The target is regulatory protein zeste from Macrosiphum euphorbiae, possibly a single domain of it.

Target sequence: MNPPKKFKGKSVTFEQKQTLVSFKQEHPELHKGKFSPSFTSKHSKDLWTQISNELNSIVGATKDPSKWKKCWIDLKSNTKSKSAEIKKNSGKTGGGMNESEELEDLENQILVII

Starting antibody Fv, with heavy (HC) and light (LC) chains each numbered sequentially: VH: DVQLQESGPSLVKPSQTLSLTCSVTGDSITFRPWSWIRKFPGNRLEYMGFVFTERVTSYNPSLKSRISITRDTSKNQYYLDLNSVTTEDTATYYCANNALDYWGQGTLVTVSA VL: DIVLTQSPATLSVTPGNSVSLSCRASQSVDNQLHWYQQKSHESPRLLIKYASQRMSGIPSRFSGSGSGTDFTLSINSVETEDFGMYFCQQKSESPVTFGGGTKLEIK

Every structure and every effect on binding described here comes from computational prediction, not from laboratory measurement.

## Candidate 1

The edits are HC F31->Y + HC R55->N + HC V56->E. In CDR-H1, F31 rests against target E26 and H27 and hydrogen-bonds through its backbone to Q50. In CDR-H2, R55 forms a salt bridge with target D105 and touches Q109, while V56 lies against target Q18 and T19.

It seems from the prediction that this variant binds far less strongly than the starting design, which remains the working design. No reliable pose emerges. Losing a salt bridge and replacing a packed valine with an acid could both contribute.

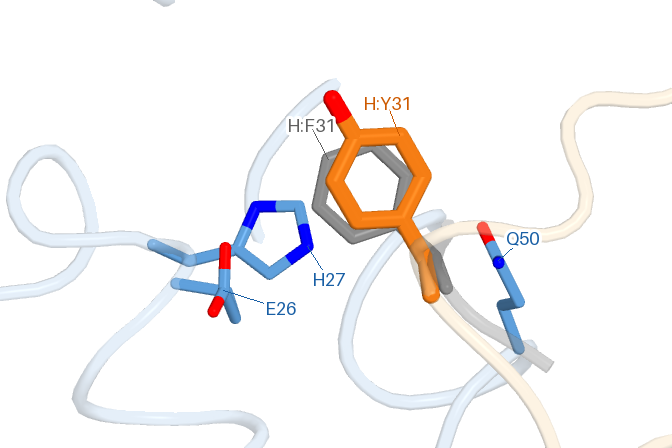
HC F31->Y overlaid on the earlier pose near target E26, H27 and Q50, with the old side chain gray, the new one orange and target residues blue. In every panel, a dashed line is a polar contact in that particular model; only those that persist from model to model count as bonds in the text.

## Candidate 2

The edits are HC R32->H + HC N98->L + LC Y50->I. R32 forms a salt bridge with target E54, N98 in CDR-H3 hydrogen-bonds to target S57, and Y50 in CDR-L2 touches target T62.

Together these edits leave predicted binding about the same and are not kept. H32 hydrogen-bonds to target Q50 and E54, L98 lies against target E54, S57 and I58, and I50 only grazes T62. LC K91 gains hydrogen bonds to the target backbone. The new interactions may offset those lost.

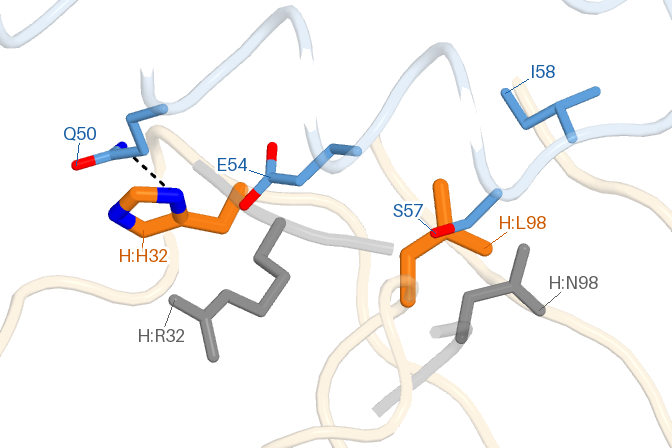
HC N98->L + HC R32->H with target Q50, E54, S57 and I58.

## Candidate 3

The edit is HC E54->S, at a CDR-H2 position with no steady target contact.

After it, the binder is expected to show roughly unchanged affinity, and the working design stays. The serine also makes no lasting contact, which probably explains its indifference.

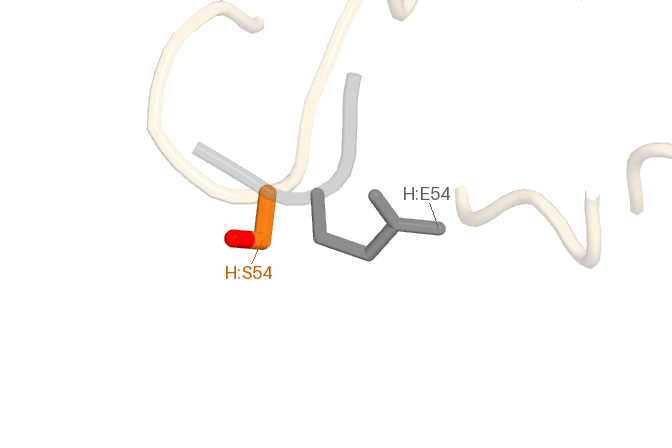
HC E54->S, with no target residue close enough to draw.

## Candidate 4

The edit is HC N98->H, replacing the asparagine that hydrogen-bonds to both the side chain and backbone of target S57.

This variant is predicted to bind far less strongly than the working design and is dropped. It has no dependable pose. Since leucine was tolerated here alongside other edits, lost hydrogen bonds are an incomplete explanation; the rigid, polar ring may fit poorly.

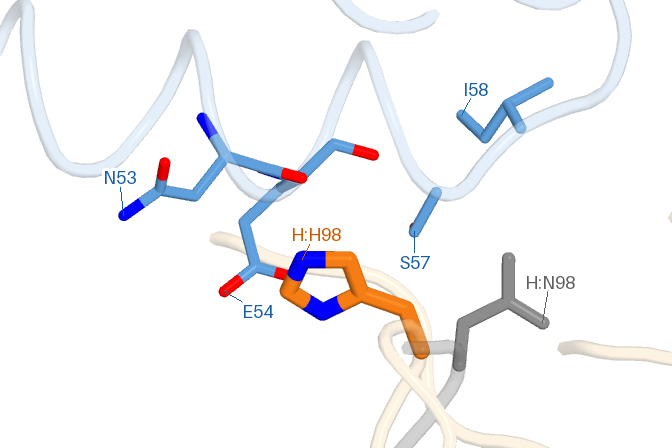
HC N98->H overlaid on the earlier pose near target N53, E54, S57 and I58.

## Candidate 5

The edit is LC Y50->F, removing the hydroxyl from the ring that touches target T62.

In this binder, the edit sharply reduces predicted binding and is not kept. The complex cannot be modelled with confidence. The contacts do not explain this: the tyrosine showed no hydrogen bond to the target, and candidate 2 tolerated isoleucine here.

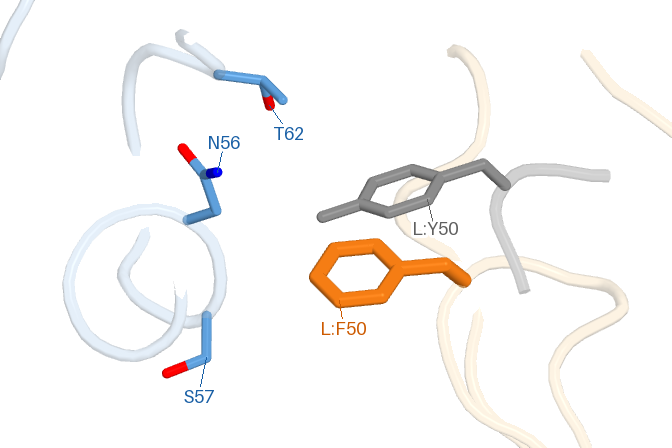
LC Y50->F with target N56, S57 and T62.

## Candidate 6

The edits are HC T53->N + HC A99->R + LC S92->N. All replace residues at the fringe of contact: T53 near target S22, A99 near target S57, and S92 in CDR-L3 near target K10 and V59.

After these edits, the binder shows a predicted gain in affinity and becomes the working design. HC N53 hydrogen-bonds to target S22. HC R99 lies along target N53, E54 and S57, forming a salt bridge with E54, while LC N92 stays peripheral. Longer polar side chains plausibly close gaps, though no edit is tested alone.

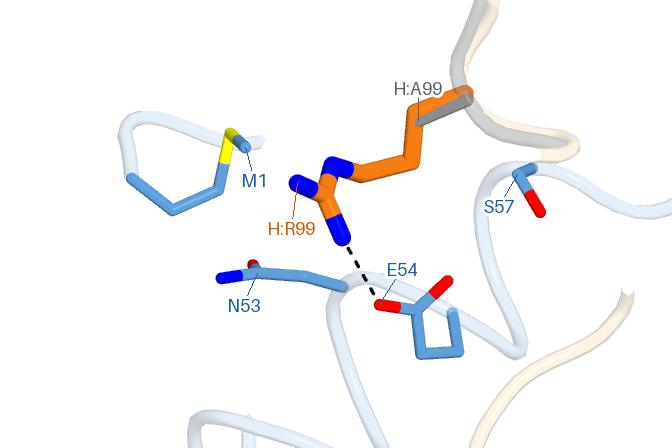
HC A99->R with target M1, N53, E54 and S57.

## Candidate 7

The edits are HC F31->M + HC F52->D + LC Q53->H. F31 touches target H27, F52 in CDR-H2 rests on target T19 and S22, and Q53 has no steady contact.

This variant appears in prediction to bind far more weakly than the working design and is discarded. No trustworthy pose results. Putting a charge where an aromatic ring covered a helix is a likely cost, but the other edits may share the blame.

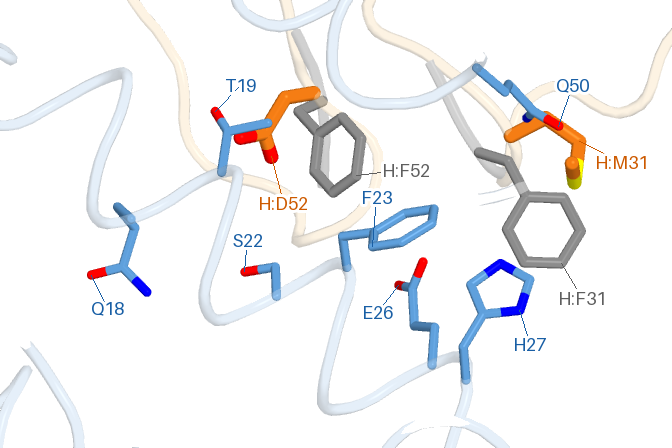
HC F31->M + HC F52->D overlaid on the earlier pose near target T19, S22, F23 and H27.

## Candidate 8

The edits are HC S58->M + LC K91->R + LC S94->I. S58 skims target E15, K91 lies against target S57, and S94 skims target V59.

These edits greatly reduce modelled binding, so the working design stands. The binder has no well-defined placement. Each new side chain is larger, so crowding is possible, although its source cannot be identified.

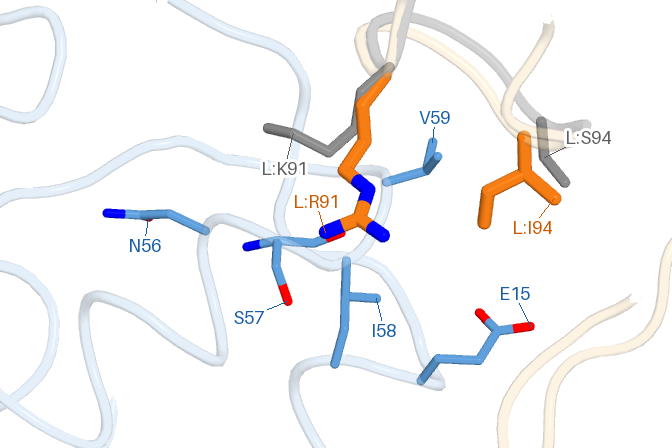
LC K91->R + LC S94->I overlaid on the earlier pose near target E15, S57 and V59.

## Candidate 9

The edits are HC F31->S + LC N31->Y + LC Y50->F. F31 touches target H27, N31 in CDR-L1 has no steady contact, and Y50 grazes target N56.

The binder is expected to lose affinity relative to the working design, and the edits are dropped. HC S31 makes only a backbone hydrogen bond to target Q50, while LC Y31 reaches target P4 and F7 and LC F50 touches T62. These additions may not repay lost nonpolar contact at HC 31. LC F50 is evidently compatible with a pose in this setting.

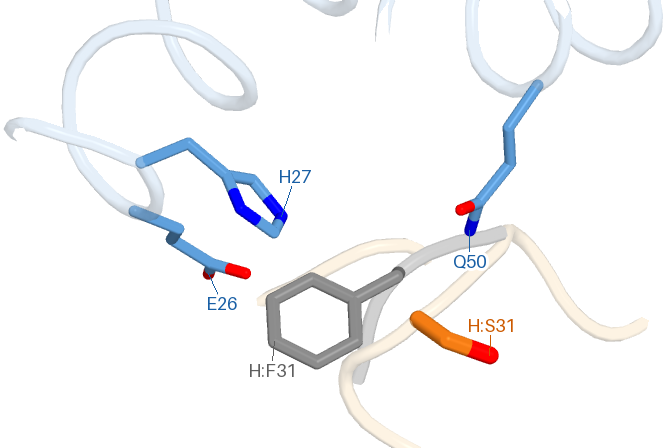
HC F31->S with target E26, H27 and Q50.

## Candidate 10

The edits are HC T30->R + HC R99->A + LC N31->D. T30 is at the edge of target E26, R99 pairs with target E54 and touches N53 and S57, and N31 has no lasting partner.

This variant is predicted to bind about as strongly as the working design, which is retained. R30 forms a salt bridge with target E26, A99 merely brushes S57, and D31 finds no partner. One salt bridge may be compensating for another.

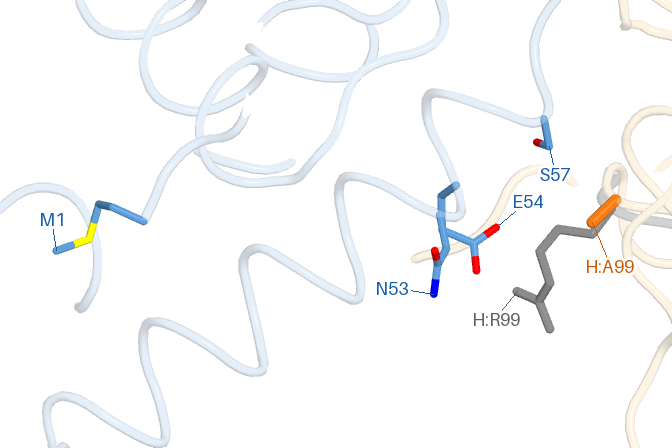
HC R99->A with target M1, N53, E54 and S57.

## Candidate 11

The edit is HC P33->I, at a CDR-H1 proline that touches target E54.

In this binder, the edit boosts predicted binding and is carried forward. I33 contacts target E54 and I58 and forms a backbone hydrogen bond to E54. Unlike proline, isoleucine has a backbone NH to donate, and its branched side chain suits a nonpolar neighbour; both probably help. Elsewhere, HC F52 reaches target I51 and HC S58 hydrogen-bonds to target E15.

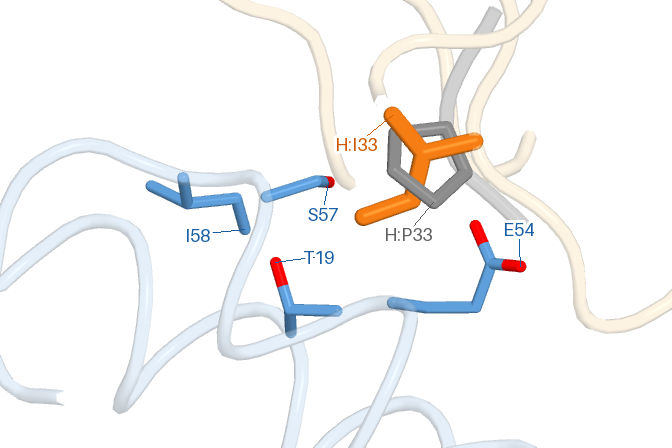
HC P33->I with target T19, E54, S57 and I58.

## Candidate 12

The edits are HC I33->K + LC S94->V. I33 engages target E54 and I58, while S94 lightly touches target E15 and V59.

After these edits, the binder shows a large predicted loss in affinity, and neither is kept. No credible pose remains. Despite the nearby acid, lysine may be ill suited to a site against target I58, though the valine's role is unresolved.

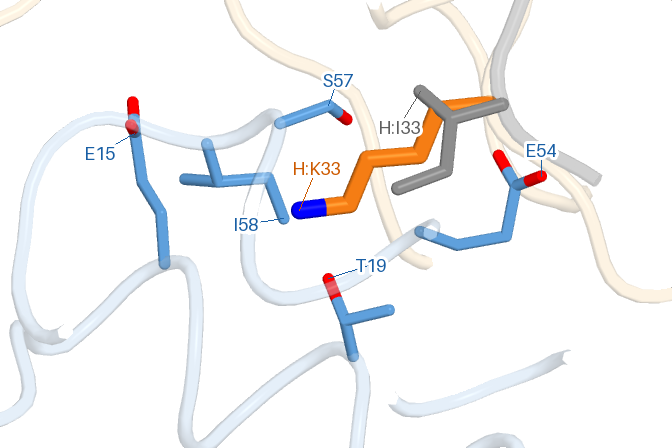
HC I33->K overlaid on the earlier pose near target E54, S57 and I58.

## Candidate 13

The edits are HC F31->V + LC N92->G. F31 lies against target E26 and H27 with a backbone hydrogen bond to Q50, and N92 hydrogen-bonds through its backbone to target K10.

This variant is predicted to bind more strongly and becomes the working design. V31 nestles among target F23, L47, Q50 and I51, while G92 only brushes V59. The compact valine seems to enter a largely hydrophobic recess that phenylalanine did not occupy, though glycine may also contribute.

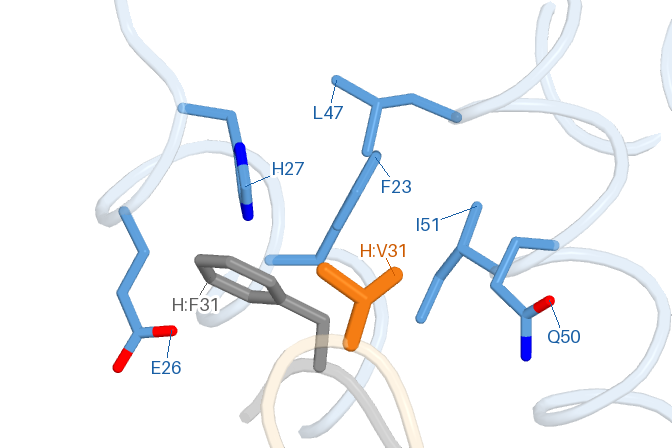
HC F31->V with target F23, E26, H27, L47, Q50 and I51.

## Candidate 14

The edits are HC V31->L + HC F52->S + HC S58->Q. V31 fills the recess by target L47, F52 covers target T19, S22, F23 and I51, and S58 hydrogen-bonds to target E15.

The combination strongly reduces predicted binding and is set aside. The pose shifts: L31 touches target H27 instead, S52 and Q58 hardly reach the target, and HC N53 loses its hydrogen bond to target E26. Disturbing neighbouring hydrophobic anchors together probably unseats the binder.

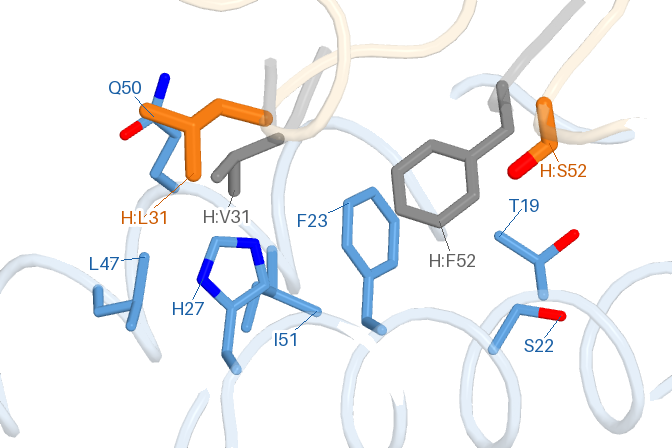
HC V31->L + HC F52->S with target T19, F23, H27, L47 and I51.

## Candidate 15

The edits are HC F52->L + LC G92->A. F52 spans target T19, S22, F23 and I51, and G92 is marginally in contact with target V59.

After these edits, expected affinity falls below that of the working design, which stays. L52 keeps target T19 and F23 but loses S22 and I51, and HC V31 also loses I51. A92 gains a backbone hydrogen bond to target K10, apparently too little to offset the thinner packing.

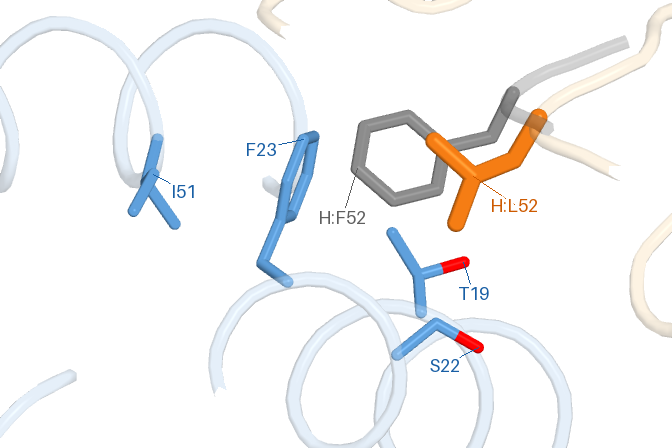
HC F52->L with target T19, S22, F23 and I51.

## Candidate 16

The edits are HC F52->H + HC R55->L + LC K91->S. F52 sits on the patch around target F23, and R55 hydrogen-bonds to target Q109. K91 hydrogen-bonds to the backbone of target N56 and touches S57 and V59.

This variant is modelled as binding far less strongly than the working design and is not adopted. Its placement is uncertain. A more polar ring may suit the patch poorly, and the other edits remove hydrogen-bonding side chains.

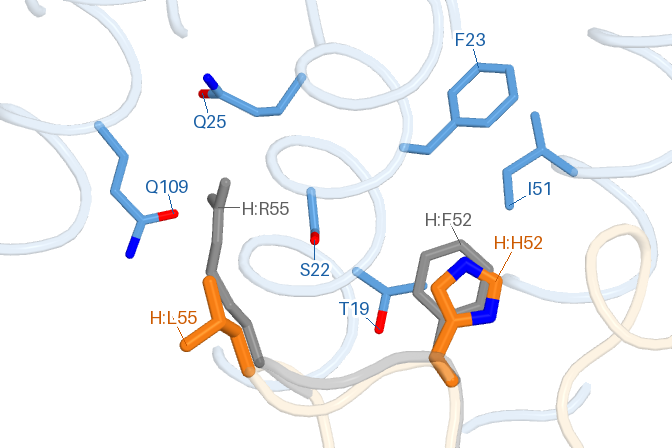
HC F52->H + HC R55->L overlaid on the earlier pose near target T19, F23, I51 and Q109.

## Candidate 17

The edits are HC R55->L + LC K91->F, replacing the hydrogen-bond partners of target Q109 and N56, respectively.

These edits do not appreciably alter predicted binding, and the working design stays. L55 skims target S22 and Q25, and F91 skims target N56, S57 and V59. Both hydrogen bonds seem dispensable, which points to HC H52 or LC S91 as the likelier trouble in candidate 16.

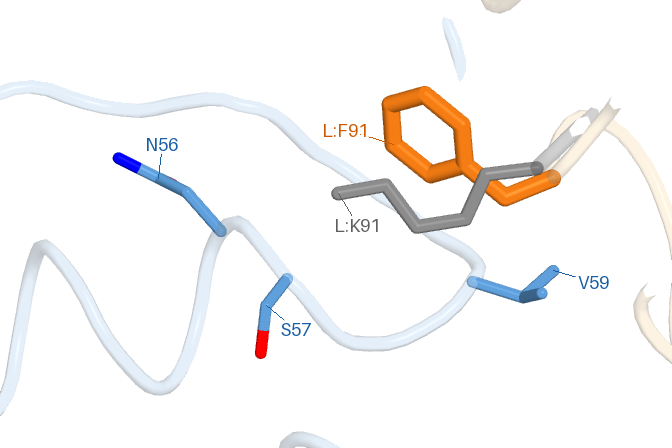
LC K91->F with target N56, S57 and V59.

## Candidate 18

The edit is HC F52->L alone, replacing the ring against target T19, S22, F23 and I51.

After it, the binder shows a predicted loss in affinity, and the edit is not kept. L52 touches only target T19 and F23, and HC V31 loses contact with target F23, Q50 and I51. The broad ring apparently both covers its own patch and helps seat the valine. This edit could by itself account for candidate 15.

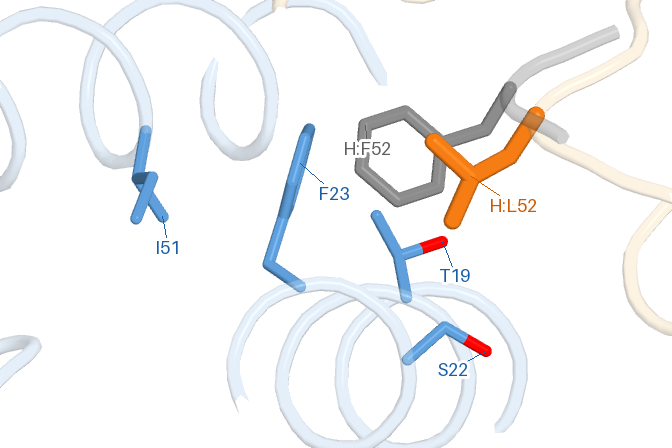
HC F52->L with target T19, S22, F23 and I51.

## What the target favors

The best design overall is candidate 13, carrying HC F31->V + HC P33->I + HC T53->N + HC A99->R + LC S92->G. It is predicted to bind far better than the starting design, with a confidently modelled interface.

Final sequence: VH: DVQLQESGPSLVKPSQTLSLTCSVTGDSITVRIWSWIRKFPGNRLEYMGFVFNERVTSYNPSLKSRISITRDTSKNQYYLDLNSVTTEDTATYYCANNRLDYWGQGTLVTVSA VL: DIVLTQSPATLSVTPGNSVSLSCRASQSVDNQLHWYQQKSHESPRLLIKYASQRMSGIPSRFSGSGSGTDFTLSINSVETEDFGMYFCQQKGESPVTFGGGTKLEIK

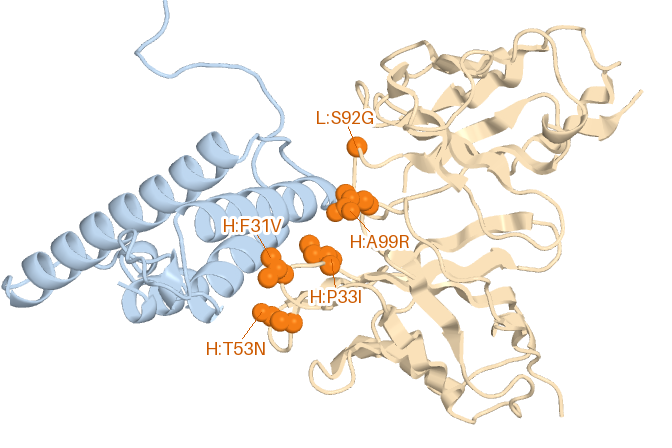
The whole final complex, with the target pale blue, the binder pale orange and side chains that differ from the start as orange spheres.

The predictions favor a hydrophobic heavy-chain core against the target's helices. This calls for a compact branched residue such as valine at HC 31 near target F23, L47 and I51, phenylalanine at HC 52 across target T19, S22, F23 and I51, and isoleucine at HC 33 beside target E54 and I58. Single edits support the choices at HC 33 and 52, whereas the valine is supported only in combination. HC F50 and V56 extend the packing to target I58 and to Q18 and T19.

Around this core, the predictions favor polar partners: HC N53 for target S22 and E26, HC S58 for target E15, and HC N98 for target S57. Arginines meet the target's acids, HC R99 pairing with E54 and framework HC R71 with E26. The periphery is more forgiving, with some replacements tolerated at HC 54, HC 55 and LC 91.

The predictions argue against smaller or more polar residues at HC 52 and histidine at HC 98, and less conclusively against lysine at HC 33 and phenylalanine at LC 50. They give little reason to trade close packing in the core for extra contacts at the rim.